Biochemist: What are we starting from, and how does it sit?

Structural biologist: A 66-residue minibinder, with EspG, a bacterial ESX secretion-associated protein, as its target. The binder has no reliably predicted position on it. Every structure and every effect on binding here is computed, not measured.

Biochemist: So the target reads: MDQQSTRTDITVNVDGFWMLQALLDIRHVAPELRCRPYVSTDSNDWLNDHPGMAVMREQGIVEGDQVNEQVAARMRVLAAPDLEVIALLSRGKLAYGVIDDQNQPPGSRDIPDNEFRVVLARRGQHWVSAVRVGGEITVDDVAVADSASIASLVIDALESIHHAEPTR

And the starting binder is: MAREVRDDGGFSIRAHDLSDGEPDEDDEELLAEIAQLVFERIDRNPSLRDFFEDPVVIDLELRPPD

Predicted starting complex, target first:
Amino acid sequence: MDQQSTRTDITVNVDGFWMLQALLDIRHVAPELRCRPYVSTDSNDWLNDHPGMAVMREQGIVEGDQVNEQVAARMRVLAAPDLEVIALLSRGKLAYGVIDDQNQPPGSRDIPDNEFRVVLARRGQHWVSAVRVGGEITVDDVAVADSASIASLVIDALESIHHAEPTR
Amino acid sequence: MAREVRDDGGFSIRAHDLSDGEPDEDDEELLAEIAQLVFERIDRNPSLRDFFEDPVVIDLELRPPD
């Protein structure tokens, strides 16, 4: 899967995604990812005790107390894009009827199993994808040339979840 | 502002322009083009359609910078 190309994506759960915001002092990401925001009244002085730090260090997402430079760059594109394309992929009307986030911040289980969230964010020439499935968010650098590239990225996200091998 | 770009009975795409002002005609065309291409690629790949239960809904949104 990642043998001949450098695999650059990272996958974190919603707690890990919040910790990345806190470590990078990021106050805004697309609300469609349904992640807890890092707001002005939050603090990060408890992060050293959070079990997610060890996981992120094992994955190379955090080195010591600092976020890996490539990961940090992707997170900053998500935080301050000059363009966003949002895709909410769901099966049927069930997705419309079960979403009620007016009074609840997004949590670790607020996304139905049949619902996927794709955020494609650009800053300058740097495009980043953030794909949420269930309680996990995958962040990666992506290449976009035109509308067909964007459509392909949406379909690629769907195929990565499905694991079906399309045959031409 | 949400609007449906396509509804074929078996699945639909909703396209959203999240800018504060009147939707730019070029942005609406871009979003519609992306939605059409997504529909075509799902329609061409039967294993993707087997993944979804009927109906399929895809909401697409374009958000310009603040």

Step one mutates the binder's first helix with p.Val38Glu. What happens?

Structural biologist: With the binder unplaced, Val38 has no known partners. Computed binding goes down, and the placement stays uncertain. The start remains the parent sequence, the best so far, on which each step builds.

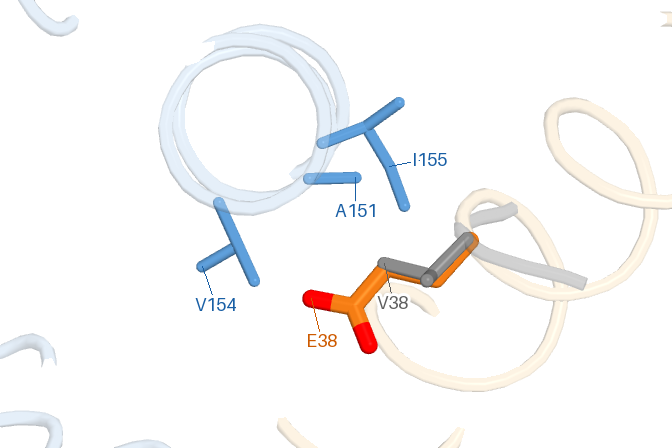
Binder mutation p.Val38Glu, old side chain gray and new orange, with target Ala151, Val154 and Ile155 in blue. Dashes in these pictures mark polar contacts in a single prediction; some don't hold up in repeat predictions, and the text doesn't count them.

Biochemist: Next is p.Ile34Trp/p.Val57Ile, in the first helix and third strand.

Structural biologist: Neither original residue has dependable contacts. The pair lowers computed binding and is dropped, with no way to tell which mutation matters.

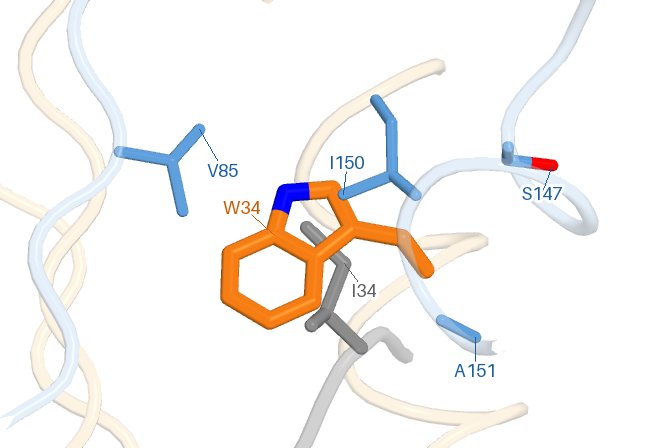
Mutation p.Ile34Trp with target Val85, Ser147, Ile150 and Ala151.

Biochemist: What about p.Ile42Val, which trims a carbon in the first helix?

Structural biologist: Ile42's partners are unknown too. Computed binding holds level, so isoleucine stays.

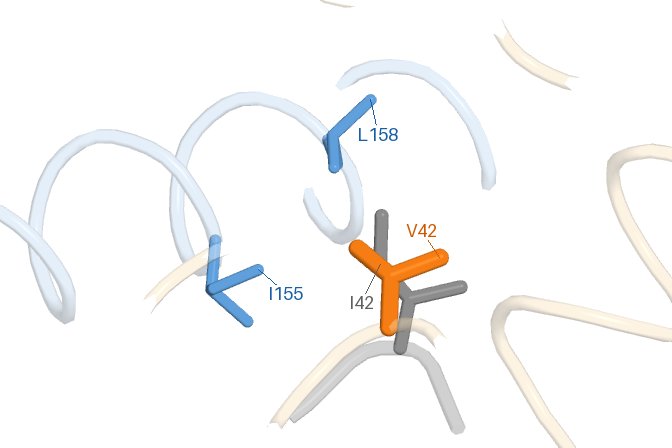
Mutation p.Ile42Val with target Ile155 and Leu158.

Biochemist: And an aromatic ring in that helix, p.Leu30Tyr?

Structural biologist: I can't assign Leu30 any contacts yet. Predicted binding hardly moves, the binder remains unsettled, and the parent sequence stands.

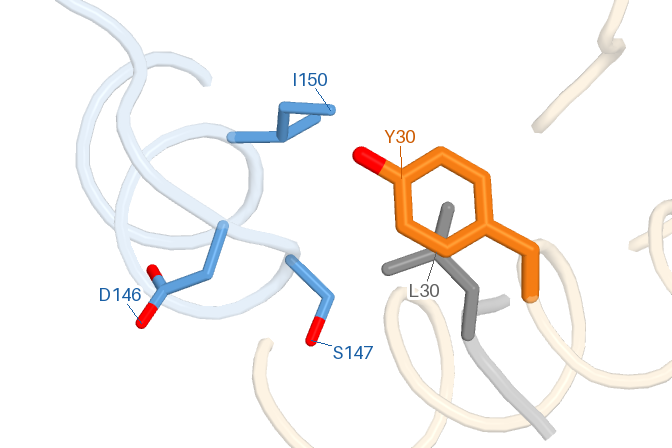
Mutation p.Leu30Tyr with target Asp146, Ser147 and Ile150.

Biochemist: Then p.Val56Gln/p.Arg63Glu, both in the third strand.

Structural biologist: Neither has an established partner. Despite the charge reversal, computed binding is about the same, and the pair is left behind.

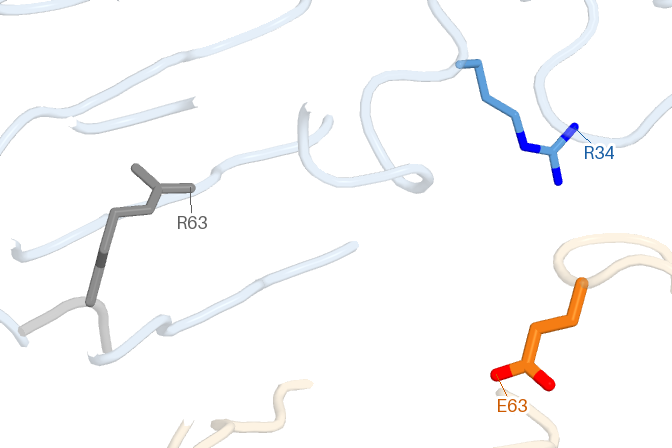
Mutation p.Arg63Glu with target Arg34, the old binder overlaid on the new pose.

Biochemist: How does p.Arg14Lys/p.Ile42Asn fare?

Structural biologist: Arg14, in the second strand, is as unplaced as Ile42. Computed binding falls, so both revert. Asparagine makes a hydrophobic position polar, but no trustworthy contacts link that to the result.

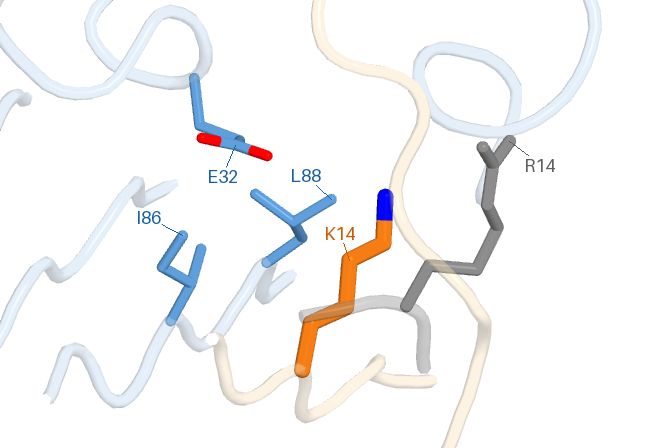
Mutation p.Arg14Lys with target Glu32, Ile86 and Leu88, the old binder overlaid on the new pose.

Biochemist: Now three together, p.Ile34Val/p.Leu37Tyr/p.Val56Ser.

Structural biologist: These sit in the first helix and third strand, without known partners. Down goes computed binding, for reasons the uncertain structure can't supply, and none is kept.

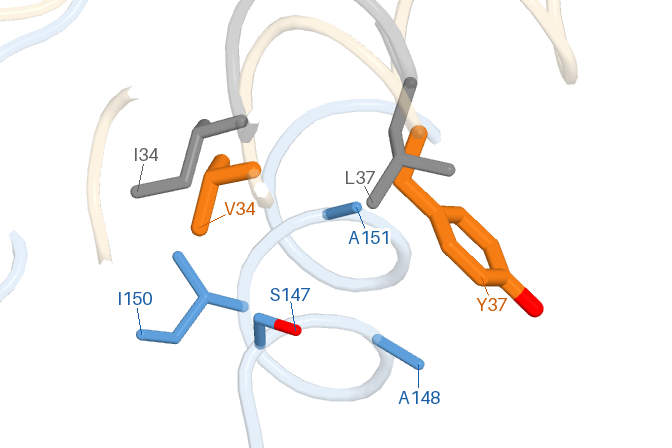
Mutations p.Ile34Val/p.Leu37Tyr with target Ser147, Ala148, Ile150 and Ala151.

Biochemist: What does reversing a strand charge with p.Asp59Lys do?

Structural biologist: Asp59 has no assignable contact. Predicted binding is essentially unchanged and aspartate stays. With the binder still adrift, that says little about the position.

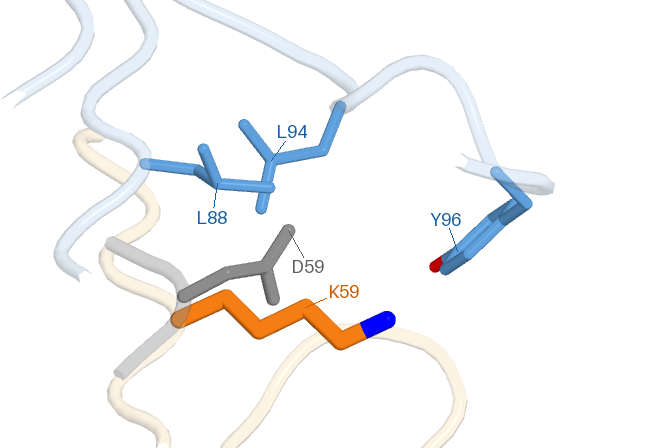
Mutation p.Asp59Lys with target Leu88, Leu94 and Tyr96.

Biochemist: And p.Arg41Val/p.Phe52Asp/p.Val56Asn?

Structural biologist: They lie in the first helix, a loop and the third strand, all without firm contacts. Computed binding declines and the set is discarded. I can't single out a cause.

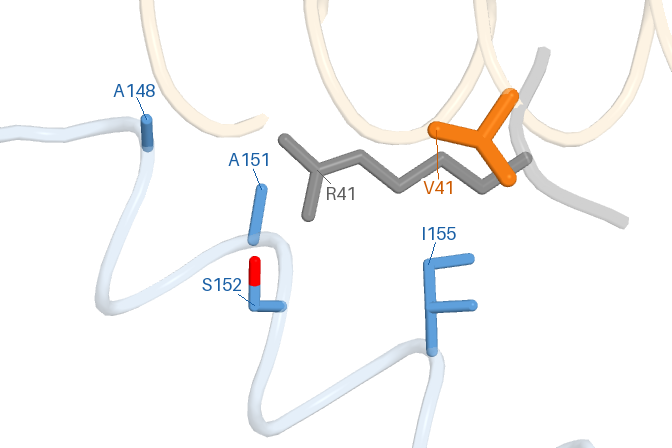
Mutation p.Arg41Val with target Ala148, Ala151, Ser152 and Ile155.

Biochemist: Next comes p.Pro65His, in the loop near the C-terminus.

Structural biologist: Pro65 has no defined partner. Computed binding goes up sharply, and this becomes the parent sequence. The binder now settles, with its third strand along a target strand and its helices against a target helix. His65 rests against target Pro81 and Asp82, makes a backbone-to-backbone hydrogen bond with Asp82, and hydrogen bonds to target Glu84. Proline lacks a backbone NH and a polar side chain, so histidine probably helps secure the end of the strand pairing.

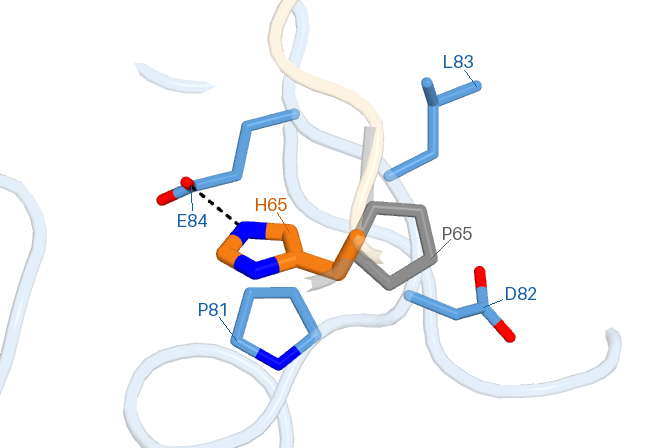
Mutation p.Pro65His with target Pro81, Asp82, Leu83 and Glu84.

Biochemist: What about p.Ser47Arg, in the second helix?

Structural biologist: Ser47 only grazes target His162. Computed binding rises, and arginine is carried forward. It makes no consistent target contact in this prediction, so the contacts don't explain the gain.

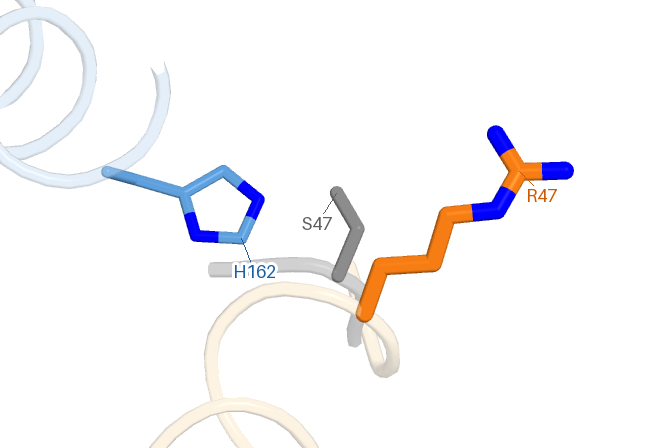
Mutation p.Ser47Arg with target His162.

Biochemist: Then p.Leu37Asp/p.Pro55Gly/p.Glu61Phe. What do those residues touch?

Structural biologist: Leu37 lies against target Ser147, Ala148 and Ala151. Pro55, in a loop, touches target Gly92 and Tyr96, with a backbone hydrogen bond to Gly92. Glu61 pairs its backbone with target Ile86 but sits near the like charge of target Glu32.

Computed binding goes up, and all three join the parent sequence. Asp37 hydrogen bonds to target Ser147 and the Ala148 backbone, Gly55 keeps the backbone bond, and Phe61 keeps its pairing while covering target Ile86 and Leu88. Binder Phe52 gains contact with target Leu89, though binder Glu33, Val38 and Ile42 lose some contacts. Trading repulsion for hydrophobic contact at 61 plausibly helps, but no mutation is isolated.

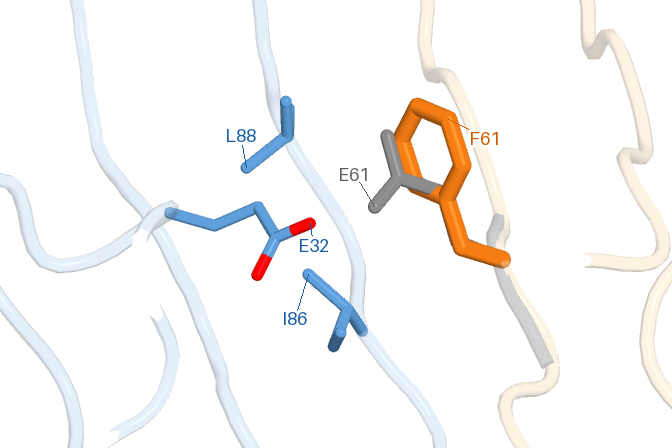
Mutation p.Glu61Phe with target Glu32, Ile86 and Leu88.

Biochemist: Back in the first helix, p.Glu33Tyr/p.Arg41Thr?

Structural biologist: Glu33 just brushes target Ser147, while Arg41 stretches over target Ala151, Ser152 and Ile155 and hydrogen bonds to Ser152. Computed binding stays about level, so the pair isn't adopted. Tyr33 is equally marginal and Thr41 retains only the Ile155 contact. Arginine's extra contacts may be dispensable, unless tyrosine compensates.

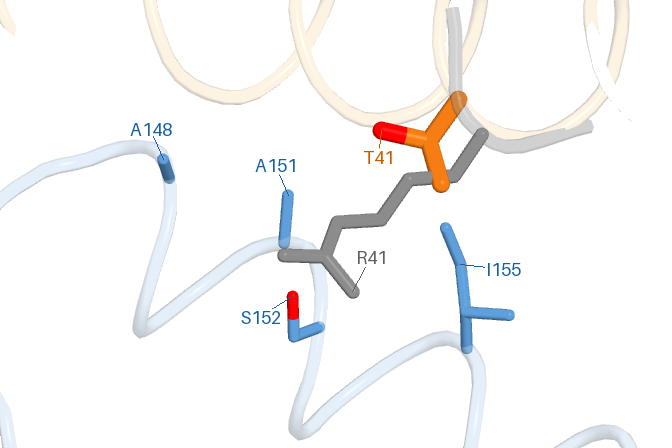
Mutation p.Arg41Thr with target Ala148, Ala151, Ser152 and Ile155.

Biochemist: And p.Leu30Ser?

Structural biologist: Leu30 now leans on target Ser147. Computed binding drops steeply, and leucine stays. Serine has no lasting target contact. Bulk here may support the helix or the interface edge, which would fit the neutral tyrosine result, though that came from an unplaced binder.

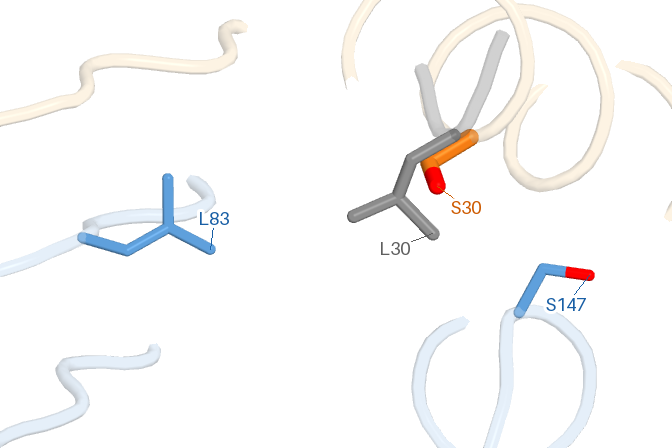
Mutation p.Leu30Ser with target Leu83 and Ser147.

Biochemist: What does p.Leu48Arg do in the second helix?

Structural biologist: Leu48 touches target Ile155 and Glu159. There is no real change in computed binding, so the parent sequence stands. Arginine keeps those contacts and adds a salt bridge to Glu159, while binder Gly55 loses its bond to target Gly92. These may offset each other, and exposed salt bridges often add little.

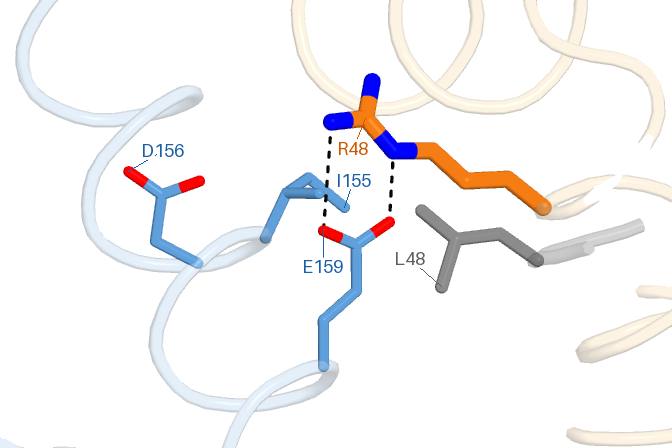
Mutation p.Leu48Arg with target Ile155, Asp156 and Glu159.

Biochemist: Next, p.Phe51Met/p.Val56Ala.

Structural biologist: Phe51, in the second helix, meets target His162, and Val56 lies against target Leu89 and Arg91. Computed binding goes up, making this the parent sequence. Met51 reaches target Ile161 as well as His162 and forms a backbone hydrogen bond with target Ala95, while Ala56 only skims its neighbors.

The first helix adjusts too. Binder Glu33 bonds to target Ser147 and Val38 regains target Val154, Asp37 trades its hydrogen bonds for contact with target Ala151, and Ile34 leaves target Val85. A flexible methionine and a smaller strand residue may let the binder seat better, but the credit can't be divided.

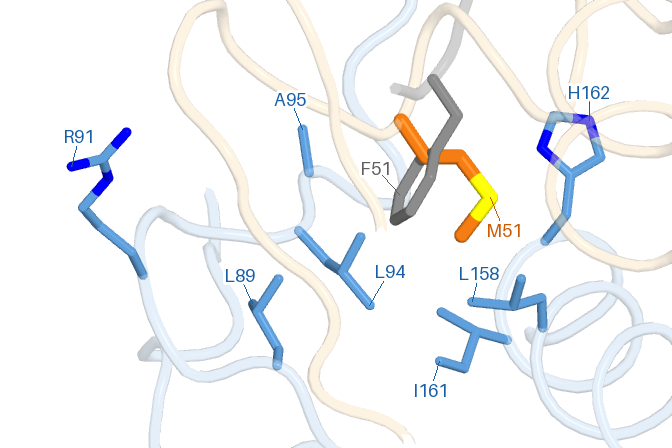
Mutation p.Phe51Met with target Leu89, Ala95, Ile161 and His162.

Biochemist: What about p.Asp59Arg?

Structural biologist: Asp59 pairs its backbone with target Leu88, and touches and hydrogen bonds to target Ser90. Computed binding goes down a long way, so aspartate is retained. Arginine keeps the backbone pairing but loses Ser90, and first-helix contacts reshuffle. A short hydrogen-bond acceptor probably suits that hydroxyl. Lysine's neutral result came when there was no settled interface to disturb.

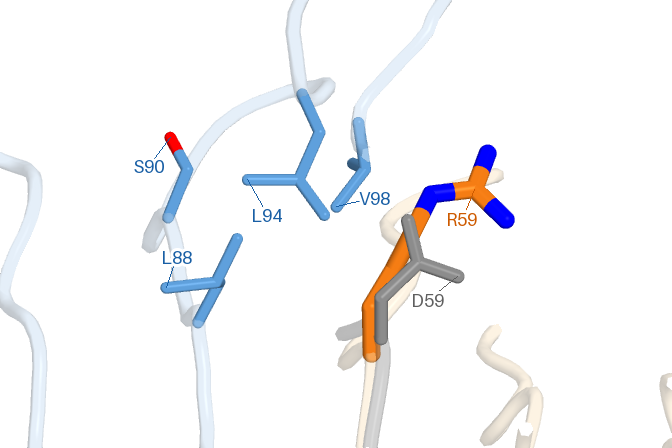
Mutation p.Asp59Arg with target Leu88, Ser90, Leu94 and Val98.

Biochemist: And adding a hydroxyl with p.Phe52Tyr?

Structural biologist: Phe52 nestles among target Leu89, Leu94 and Leu158. Predicted binding falls, and the mutation is dropped. Tyrosine holds no steady place against the target, and binder Met51 loses its bond to target Ala95. The leucine cluster likely has neither room nor a partner for a hydroxyl.

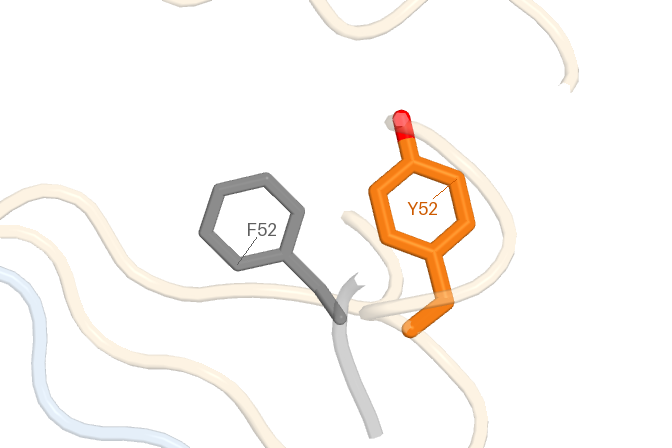
Mutation p.Phe52Tyr, with the old binder overlaid on the new pose.

Biochemist: What happens with p.Val38Trp?

Structural biologist: Val38 fits against target Ala151 and Val154. Computed binding plunges, so valine stays. Tryptophan touches target Ala87, Val154 and Ile155, but binder Glu33 and Arg41 lose hydrogen bonds to target Ser147 and Ala148, even as Asp37 regains its own. The ring probably pushes the helix out of position. With glutamate also unfavorable earlier, a small hydrophobic residue seems to suit this spot.

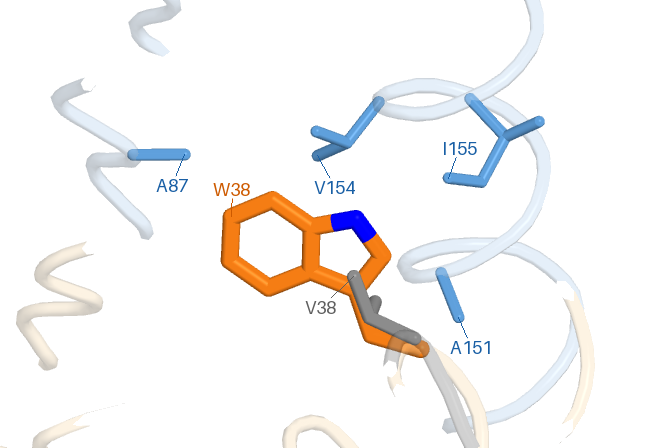
Mutation p.Val38Trp with target Ala87, Ala151, Val154 and Ile155.

Biochemist: Which design is best overall?

Structural biologist: The one carrying p.Leu37Asp/p.Ser47Arg/p.Phe51Met/p.Pro55Gly/p.Val56Ala/p.Glu61Phe/p.Pro65His. Its computed binding is far above the start's, and its interface is confidently predicted. It reads: MAREVRDDGGFSIRAHDLSDGEPDEDDEELLAEIAQDVFERIDRNPRLRDMFEDGAVIDLFLRPHD

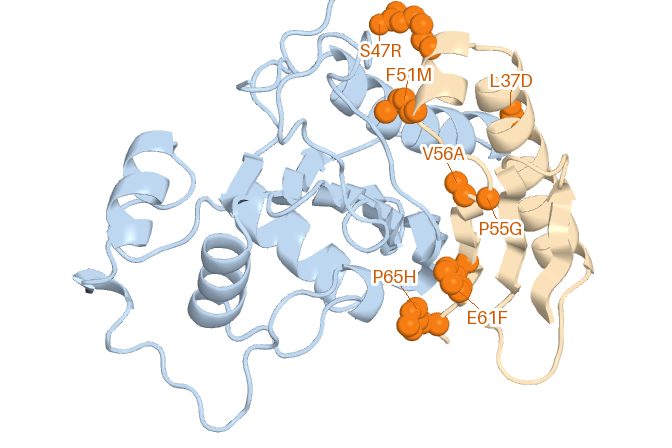
The whole final complex, target pale blue and binder pale orange, with side chains that differ from the start as orange spheres.

Biochemist: So what does this target want from a binder?

Structural biologist: The predictions favor a strand that pairs with the target's backbone from Asp82 to Arg91, through binder positions 57, 59, 61, 63 and 65. Histidine at 65 has the clearest support. Aspartate suits 59, facing target Ser90. Phe61 covers target Ile86 and Leu88, and Arg63 forms salt bridges with target Glu32 and Glu84, though neither is tested alone.

They also favor hydrophobic cover for the target helix from Ser147 to His162 and the leucines nearby. On the binder, that means leucine's bulk at 30, compact valine at 38 and phenylalanine at 52, supported by Ile34, Ile42 and Met51. Arginine is favored at 47, where it ends up against target His162, while 41 and 48 appear more tolerant. The predictions argue against proline at 65, serine at 30, a large ring or negative charge at 38, a hydroxyl on the ring at 52, and arginine at 59.